A protein surface that mixes nonpolar side chains with charged ones poses a chemical problem: a binder must cover the greasy parts without stripping water from charges it cannot pair. Such a site was the target here, on the sulfurtransferase complex subunit TusB from a Candidatus Bathyarchaeota archaeon, and the binder was a nanobody. All structures and binding effects below were computed, and however plausible, none was measured.

Target sequence: MKLIVLNTHDKDILEKTMNSKADLLLMQDAVLFCNNGRKDAPEFGDRKVYALKVDMEKRGLSNRMVDGIELIDYDGMVDLLFSEYTVVNL

Starting nanobody: DVQLQESGGGLVQAGGSLRLSCAASGSVLSFFVLGWWRQAPGKEREFVARIIIGVSTKLADSVKGRFTISIDSAENTLALQMNRLKPEDTAVYYCFAYQNGKYWGQGTQVTVSS

The two are predicted to dock like this:
């Protein structure tokens, strides 16, 4: 299993992930992809998508999140990073 | 490529103390997560302690009050101070780091005799 970690709100980088079908962990500015107030919000398909809760909170997104995103805290983040996932940062 | 090397393991009597160090090939302050896992014979690897740089520390419940995790900036190492050691703490202790990938050290043996 692969987990791609994204830290930037960069659509070109997100597009690169679409071919791999890897699960996603969104941190820092990448959590902006979870904003349900955008008409061009990306479609994640069948992928598991995790977002770091503190990064969502810092950006005021806690109650503006698209459906299907799993919020995790720092403990959940460490669990994912040190799980059976092969972790790739983009 | 990140290289991690543990040191400070050894044999100690119950109630004793050890200090483990983990040296990195780059600055330890450049990582996002640093920590320690351990694996006893016949058991799965278990979490011991971690630092999220600039954010927080956490210790496993089984070591709270006895172990302290810290960064030694002068030595450029991650440290684990282990006090009041018990035979149950006997394990190989692994340093780990995460930045643009996850990295493990080779491990250092800690043996606590009763």
């Amino acid at each position: 299993m692969k987990l791609i970690v994204l830290n930037t709100h960069d659509k070109d980088i997100l597009e690169k992930t679409m071919n791999s079908k890897a699960d996603l962990l969104l941190m820092q500015d990448a959590v902006l992809f979870c904003n349900n107030g955008r008409k061009d919000a990306p479609e994640f398909g069948d992928r598991k998508v995790y977002a770091l809760k503190v990064d969502m909170e810092k950006r005021g997104l806690s109650n503006r999140m698209v459906d299907g995103i799993e919020l995790i805290d720092y403990d959940g983040m460490v669990d994912l990073l040190f799980s059976e996932y092969t972790v790739v940062n983009l | 490529d990140v290289q991690l090397q543990e040191s400070g393991g050894g044999l100690v009597q119950a109630g004793g103390s050890l200090r483990l160090s983990c040296a990195a090939s780059g600055s330890v302050l450049s990582f996002f997560v640093l920590g320690w896992w351990r694996q006893a014979p016949g058991k799965e690897r278990e979490f011991v302690a971690r630092i999220i740089i600039g954010v927080s520390t956490k210790l496993a419940d089984s070591v709270k009050g006895r172990f302290t995790i810290s960064i030694d900036s002068a030595e450029n190492t991650l440290a684990l101070q282990m006090n009041r050691l018990k035979p149950e703490d006997t394990a190989v202790y692994y340093c780990f780091a995460y930045q643009n990938g996850k990295y493990w050290g080779q491990g250092t043996q800690v043996t606590v005799s009763s």

Residues are numbered sequentially along each chain, without an antibody numbering scheme. Changes always refer to the binder, and the starting design was the first running best.

## Design 1: F32Y/K102Y

Let's talk about F32Y/K102Y. The pair hurt predicted binding. In CDR1, F32 had rested against the target's M27 and M77. In CDR3, K102 had touched target L81 and V87 and hydrogen-bonded to the backbone of L81, S83 and Y85. Tyrosine probably could not reproduce those bonds, but the variant had no reliable pose, and neither change could be singled out.

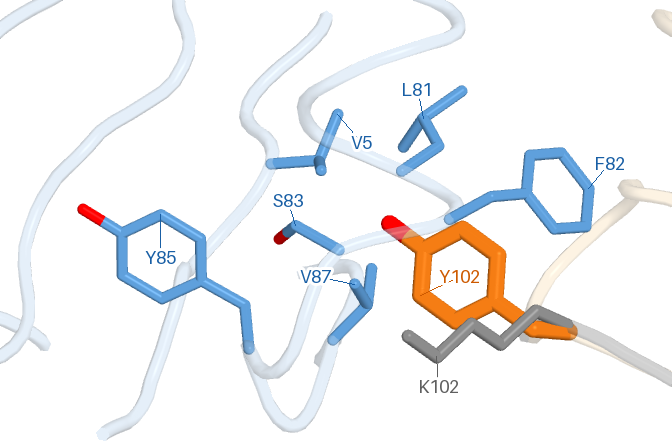
K102Y laid onto the earlier pose near target L81, S83, Y85 and V87, with the old side chain gray, the new one orange and target residues blue. Throughout, dashed lines are the polar contacts of just the one model drawn; some don't hold up in repeat predictions, and the text doesn't count them.

## Design 2: K58R

With K58R, the binder was predicted to bind about as strongly as the running best. Both side chains at this CDR2 position only grazed the target's D75, so exchanging one positive group for another altered little.

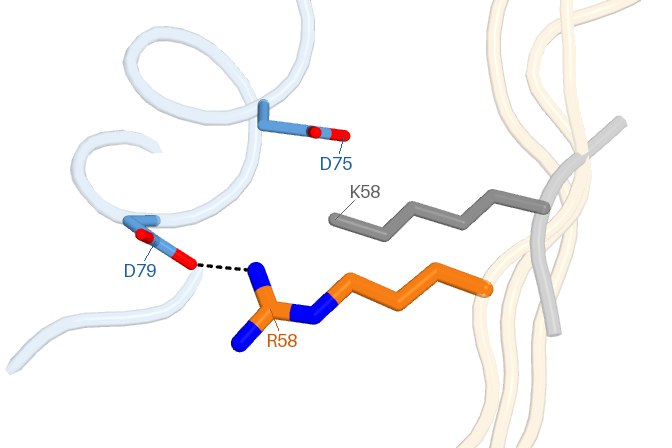
K58R beside target D75 and D79.

## Design 3: V33I/R50E

V33I/R50E made predicted binding much weaker. V33 in CDR1 had only brushed target M77 and V78, whereas R50 in CDR2 had lain against V78 and formed a salt bridge with D75. No dependable pose emerged. Placing glutamate opposite an aspartate was the likelier cause, though it was not tested alone.

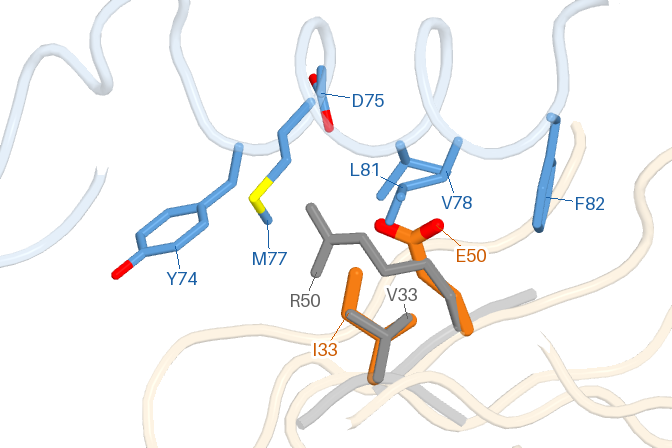
R50E and V33I near target D75, M77 and V78.

## Design 4: V55I/G101D

Next came V55I/G101D, which left predicted binding essentially unchanged. In CDR2, isoleucine leaned on the target's Y74 as valine had. In CDR3, position 101 traded a glancing contact with target N89 for one with V87, and its new charge found no partner.

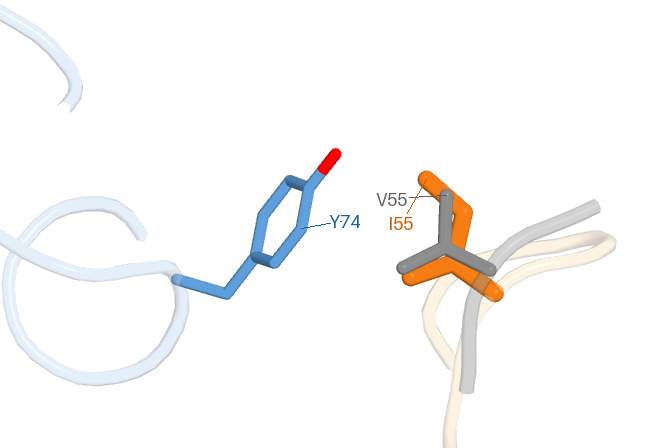
V55I beside target Y74.

## Design 5: F96Y

The F96Y binder was expected to bind about as well as the running best. Either ring at this CDR3 position packed against the target's F82, and the added hydroxyl brought no apparent benefit.

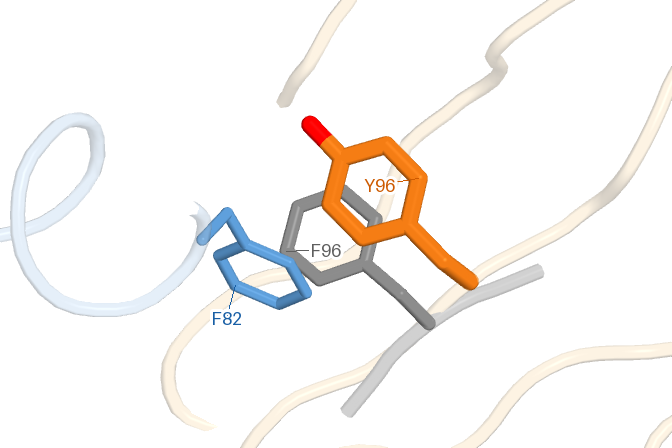
F96Y beside target F82.

## Design 6: V33F

V33F made predicted binding no different. Where valine had skimmed target M77 and V78, phenylalanine pressed against both and reached L81 and F82. The contacts did not explain why this extra nonpolar coverage earned nothing.

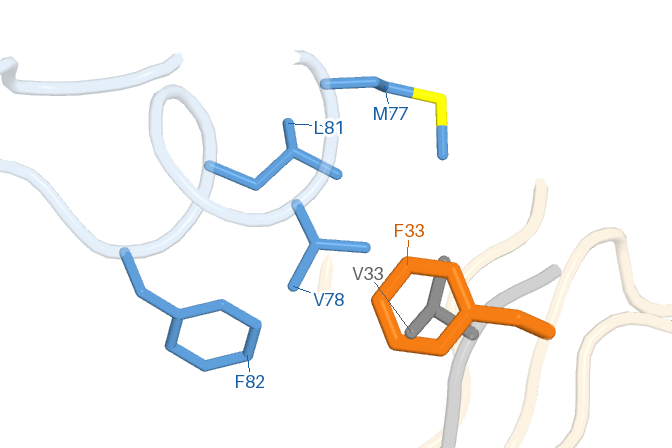
V33F among target M77, V78, L81 and F82.

## Design 7: N100Y

Consider N100Y, which had no real effect on predicted binding. Asparagine and tyrosine alike made only marginal contact from CDR3 with the target's N89, so the larger ring found little to cover.

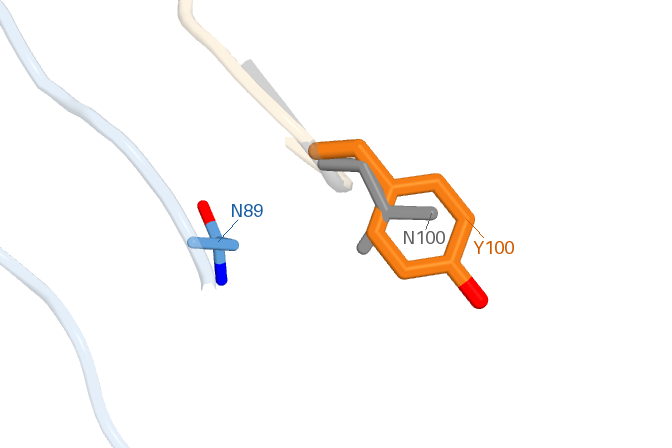
N100Y near target N89.

## Design 8: I52N

With I52N, the binder was computed to bind more strongly than the running best, and replaced it. In CDR2, isoleucine had contacted target Y74 and V78, while asparagine kept only Y74. Elsewhere, binder F32 shifted from target M77 toward Q28, and binder K102 left V87. These contacts offered no clear explanation, though a polar side chain without a branch near the backbone may have suited the loop better.

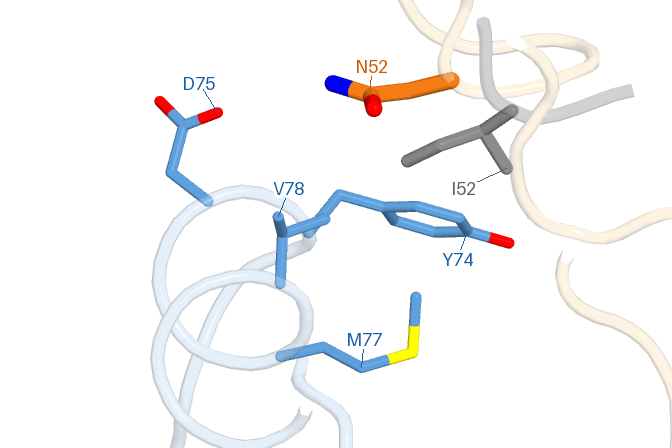
I52N near target Y74, D75, M77 and V78.

## Design 9: F32D

F32D made predicted binding weaker. The phenyl ring had covered the target's M27 and Q28, but the short, charged aspartate scarcely reached them or Y74. Binder N100 gained a contact with target N89, apparently too little to offset the lost packing.

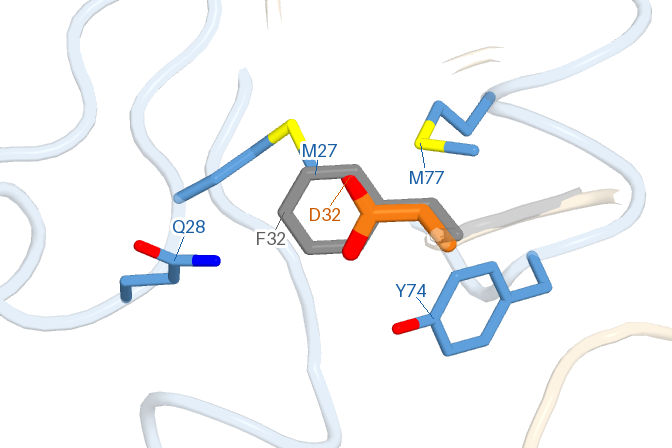
F32D near target M27, Q28, Y74 and M77.

## Design 10: F32D/I53R

Let's talk about F32D/I53R. The pair greatly helped predicted binding, and both changes joined I52N in the running best. In CDR2, I53 had hardly met the target's Y74. Arginine instead formed a salt bridge with target D55, despite lying near the like charge of target K58. Binder D32 settled against M77, in place of phenylalanine's contacts with M27 and Q28.

Elsewhere, binder S56 took over from V55 against target Y74, N100 hydrogen-bonded to target N7, and K102 regained target V87. Because F32D alone had been unfavorable, the gain pointed to arginine and its new ion pair. Whether D32 helped in its company remained unknown.

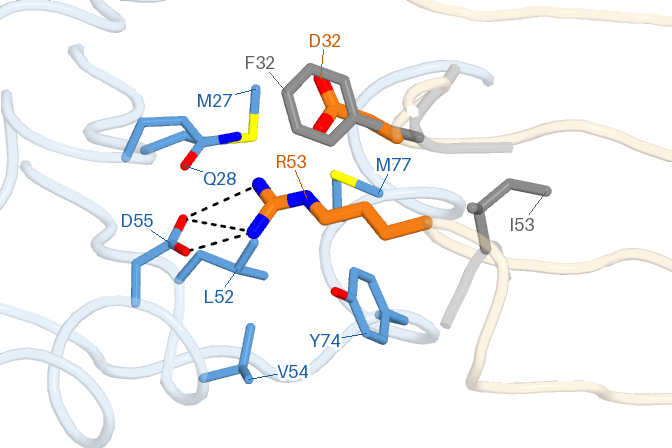
F32D and I53R near target M27, D55, Y74 and M77.

## Design 11: R53Y/S56D

The R53Y/S56D binder was predicted to bind far more weakly than the running best. Tyrosine lay against target Y74, giving up the salt bridge to D55. Aspartate at 56, also in CDR2, kept serine's contact with Y74. Binder V33, W37 and R50 gained packing, while D32 and K102 lost some. The missing ion pair was the likely cause, although the added negative charge may have contributed.

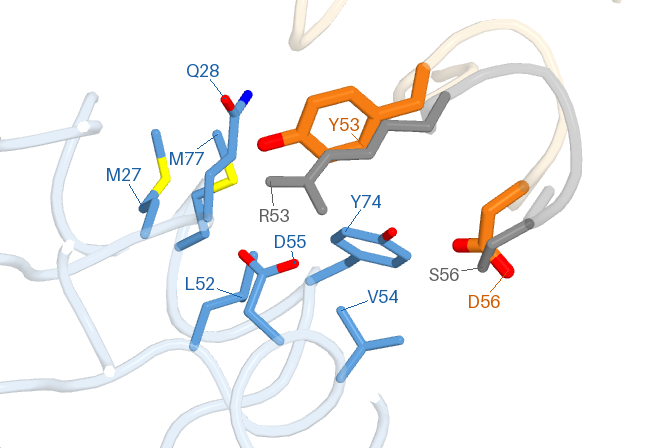
R53Y and S56D near target D55, Y74 and M77.

## Design 12: K102H

K102H made predicted binding neither stronger nor weaker, and lysine stayed. Histidine preserved the hydrogen bond to the backbone of target L81 and the packing against L81 and V87. This suggested that a suitably placed donor mattered more than a full positive charge.

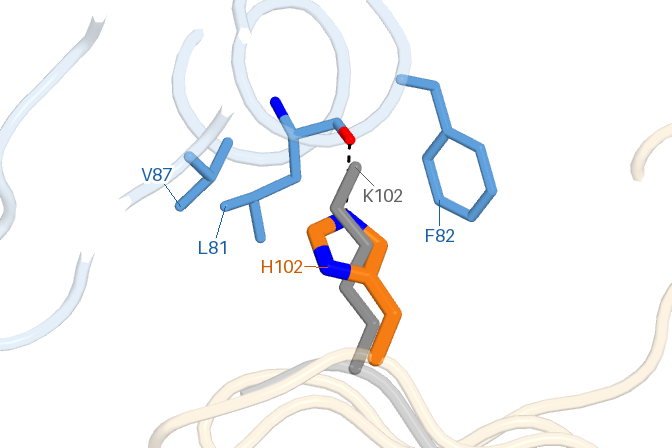
K102H beside target L81, F82 and V87.

## Design 13: F96A

Now take F96A, which hurt predicted binding. Alanine still touched the target's F82, and binder V33 and Y98 joined it there, but K102 lost its packing against target L81 and V87. A methyl group probably could not fill the space that phenylalanine or tyrosine had occupied.

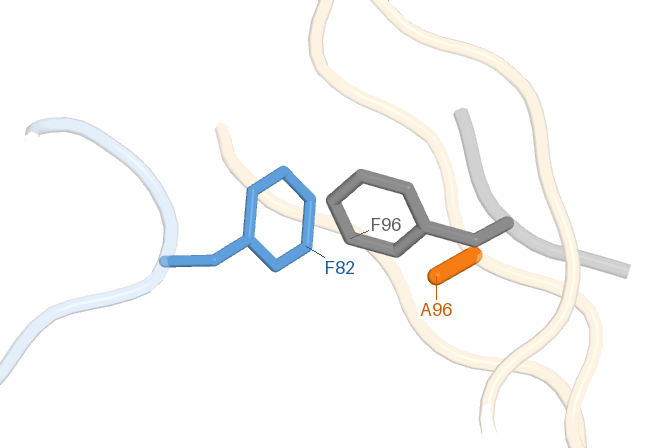
F96A beside target F82.

## Design 14: S56T/F96L

With S56T/F96L, modelled binding was weaker than for the running best. Threonine kept the contact with target Y74 and leucine the one with F82, while binder K102 exchanged target V87 for F82. The result fitted a preference for an aromatic ring at 96, but threonine's share could not be separated.

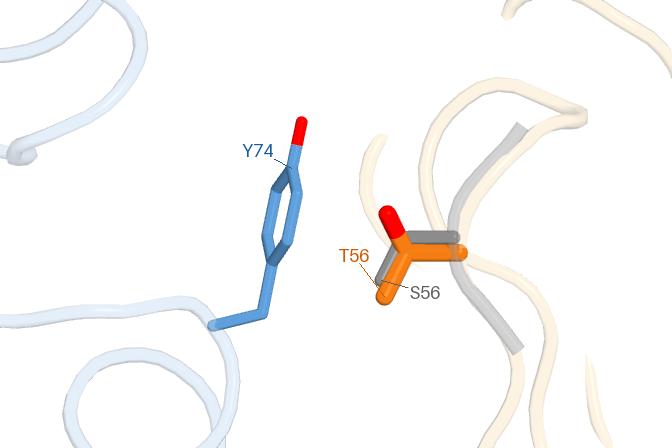
S56T beside target Y74.

## Design 15: R50L/Y98N

R50L/Y98N made predicted binding much weaker. Leucine could not replace the salt bridge from R50 to target D75. In CDR3, Y98 had both packed against target L81 and hydrogen-bonded to N89, a span probably beyond asparagine. The variant could not be placed with confidence, and either loss might have been responsible.

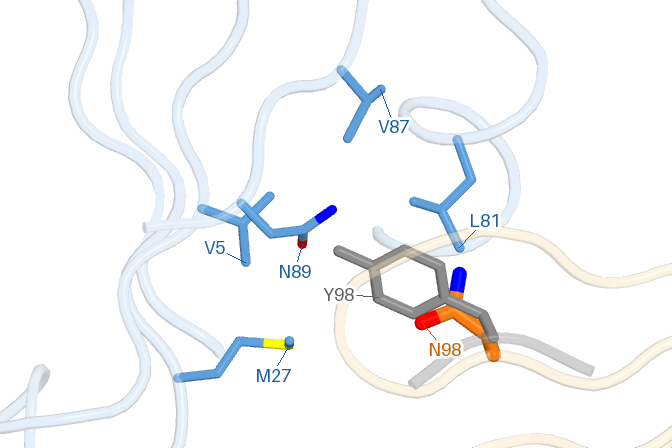
Y98N laid onto the earlier pose near target L81, V87 and N89.

## Design 16: R53M

Let's turn to R53M. It badly hurt predicted binding. Methionine, long and flexible like arginine but uncharged, rested on target Y74 and left D55 without its partner. Binder D32, S56 and K102 also lost packing. As a single change, this was the clearest evidence that position 53 needed arginine's charged tip.

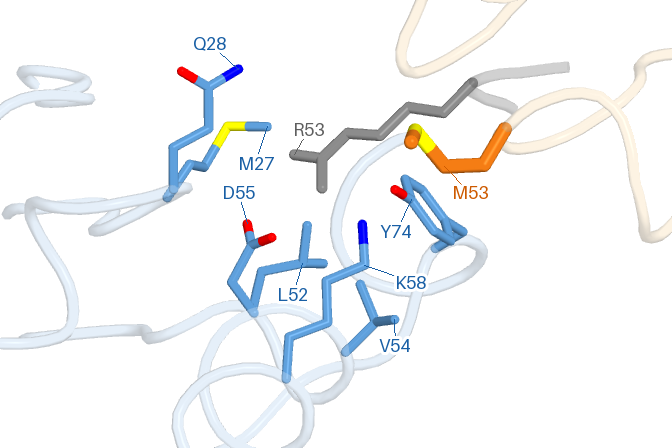
R53M near target D55, K58 and Y74.

## Design 17: N52V

The N52V binder was expected to bind far more weakly than the running best. Asparagine had sat against the target's Y74, and valine yielded no trustworthy pose. Like the original isoleucine, valine is nonpolar and branches next to the backbone, so either property might have been unwelcome here.

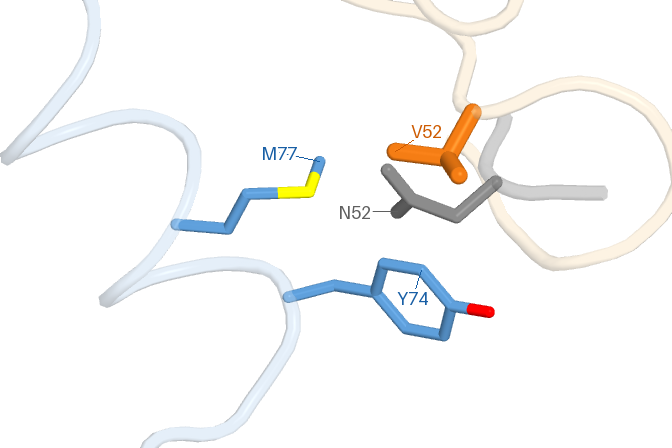
N52V near target Y74 and M77.

## Design 18: D32L/R53I

D32L/R53I made predicted binding much weaker. Leucine contacted target M27 instead of M77, and isoleucine merely grazed Y74, with no salt bridge to D55. Binder V55 again displaced S56 at Y74, N100 lost its hydrogen bond to target N7, and K102 left V87. This largely reversed the rearrangement in design 10, probably through the loss of arginine.

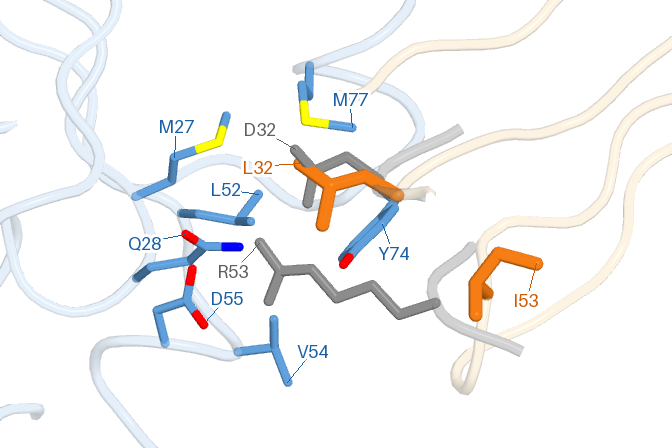
D32L and R53I near target M27, D55, Y74 and M77.

## What the target asked of a binder

The best design overall was design 10, carrying F32D/I52N/I53R. It had a confidently modelled interface and was predicted to bind far more strongly than the starting nanobody.

Final nanobody: DVQLQESGGGLVQAGGSLRLSCAASGSVLSFDVLGWWRQAPGKEREFVARINRGVSTKLADSVKGRFTISIDSAENTLALQMNRLKPEDTAVYYCFAYQNGKYWGQGTQVTVSS

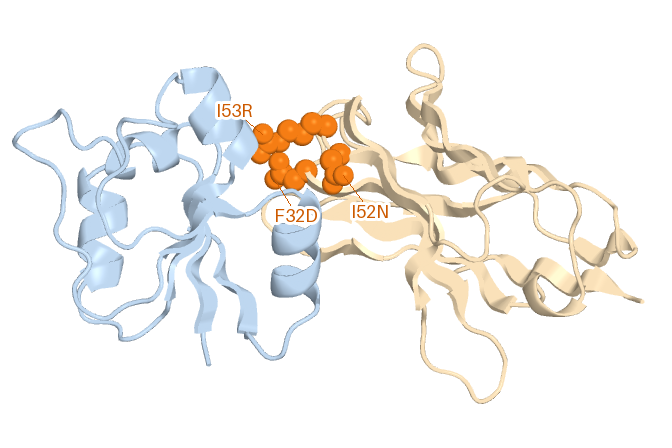
The final complex, with the target pale blue, the binder pale orange and the side chains that differ from the start as orange spheres.

The predictions favored positive side chains in CDR2 facing the target's aspartates: R53 for D55, and R50 for D75, which binder K58 also paired with in the final model. The case for R53 was the firmer, since R50 was only changed alongside another residue. Near target Y74, asparagine at 52 was preferred.

The nonpolar patch favored an aromatic ring at 96, which met target F82 together with framework residues W37 and W104. Alongside it, binder Y98 spanned target L81 and N89, binder N100 bonded to target N7, and lysine or histidine at 102 offered a hydrogen bond to the backbone of target L81.

The predictions argued against removing either arginine, placing valine or isoleucine at 52, shrinking the ring at 96, or introducing D32 without R53. Extra bulk at 33 or 100 brought no predicted gain.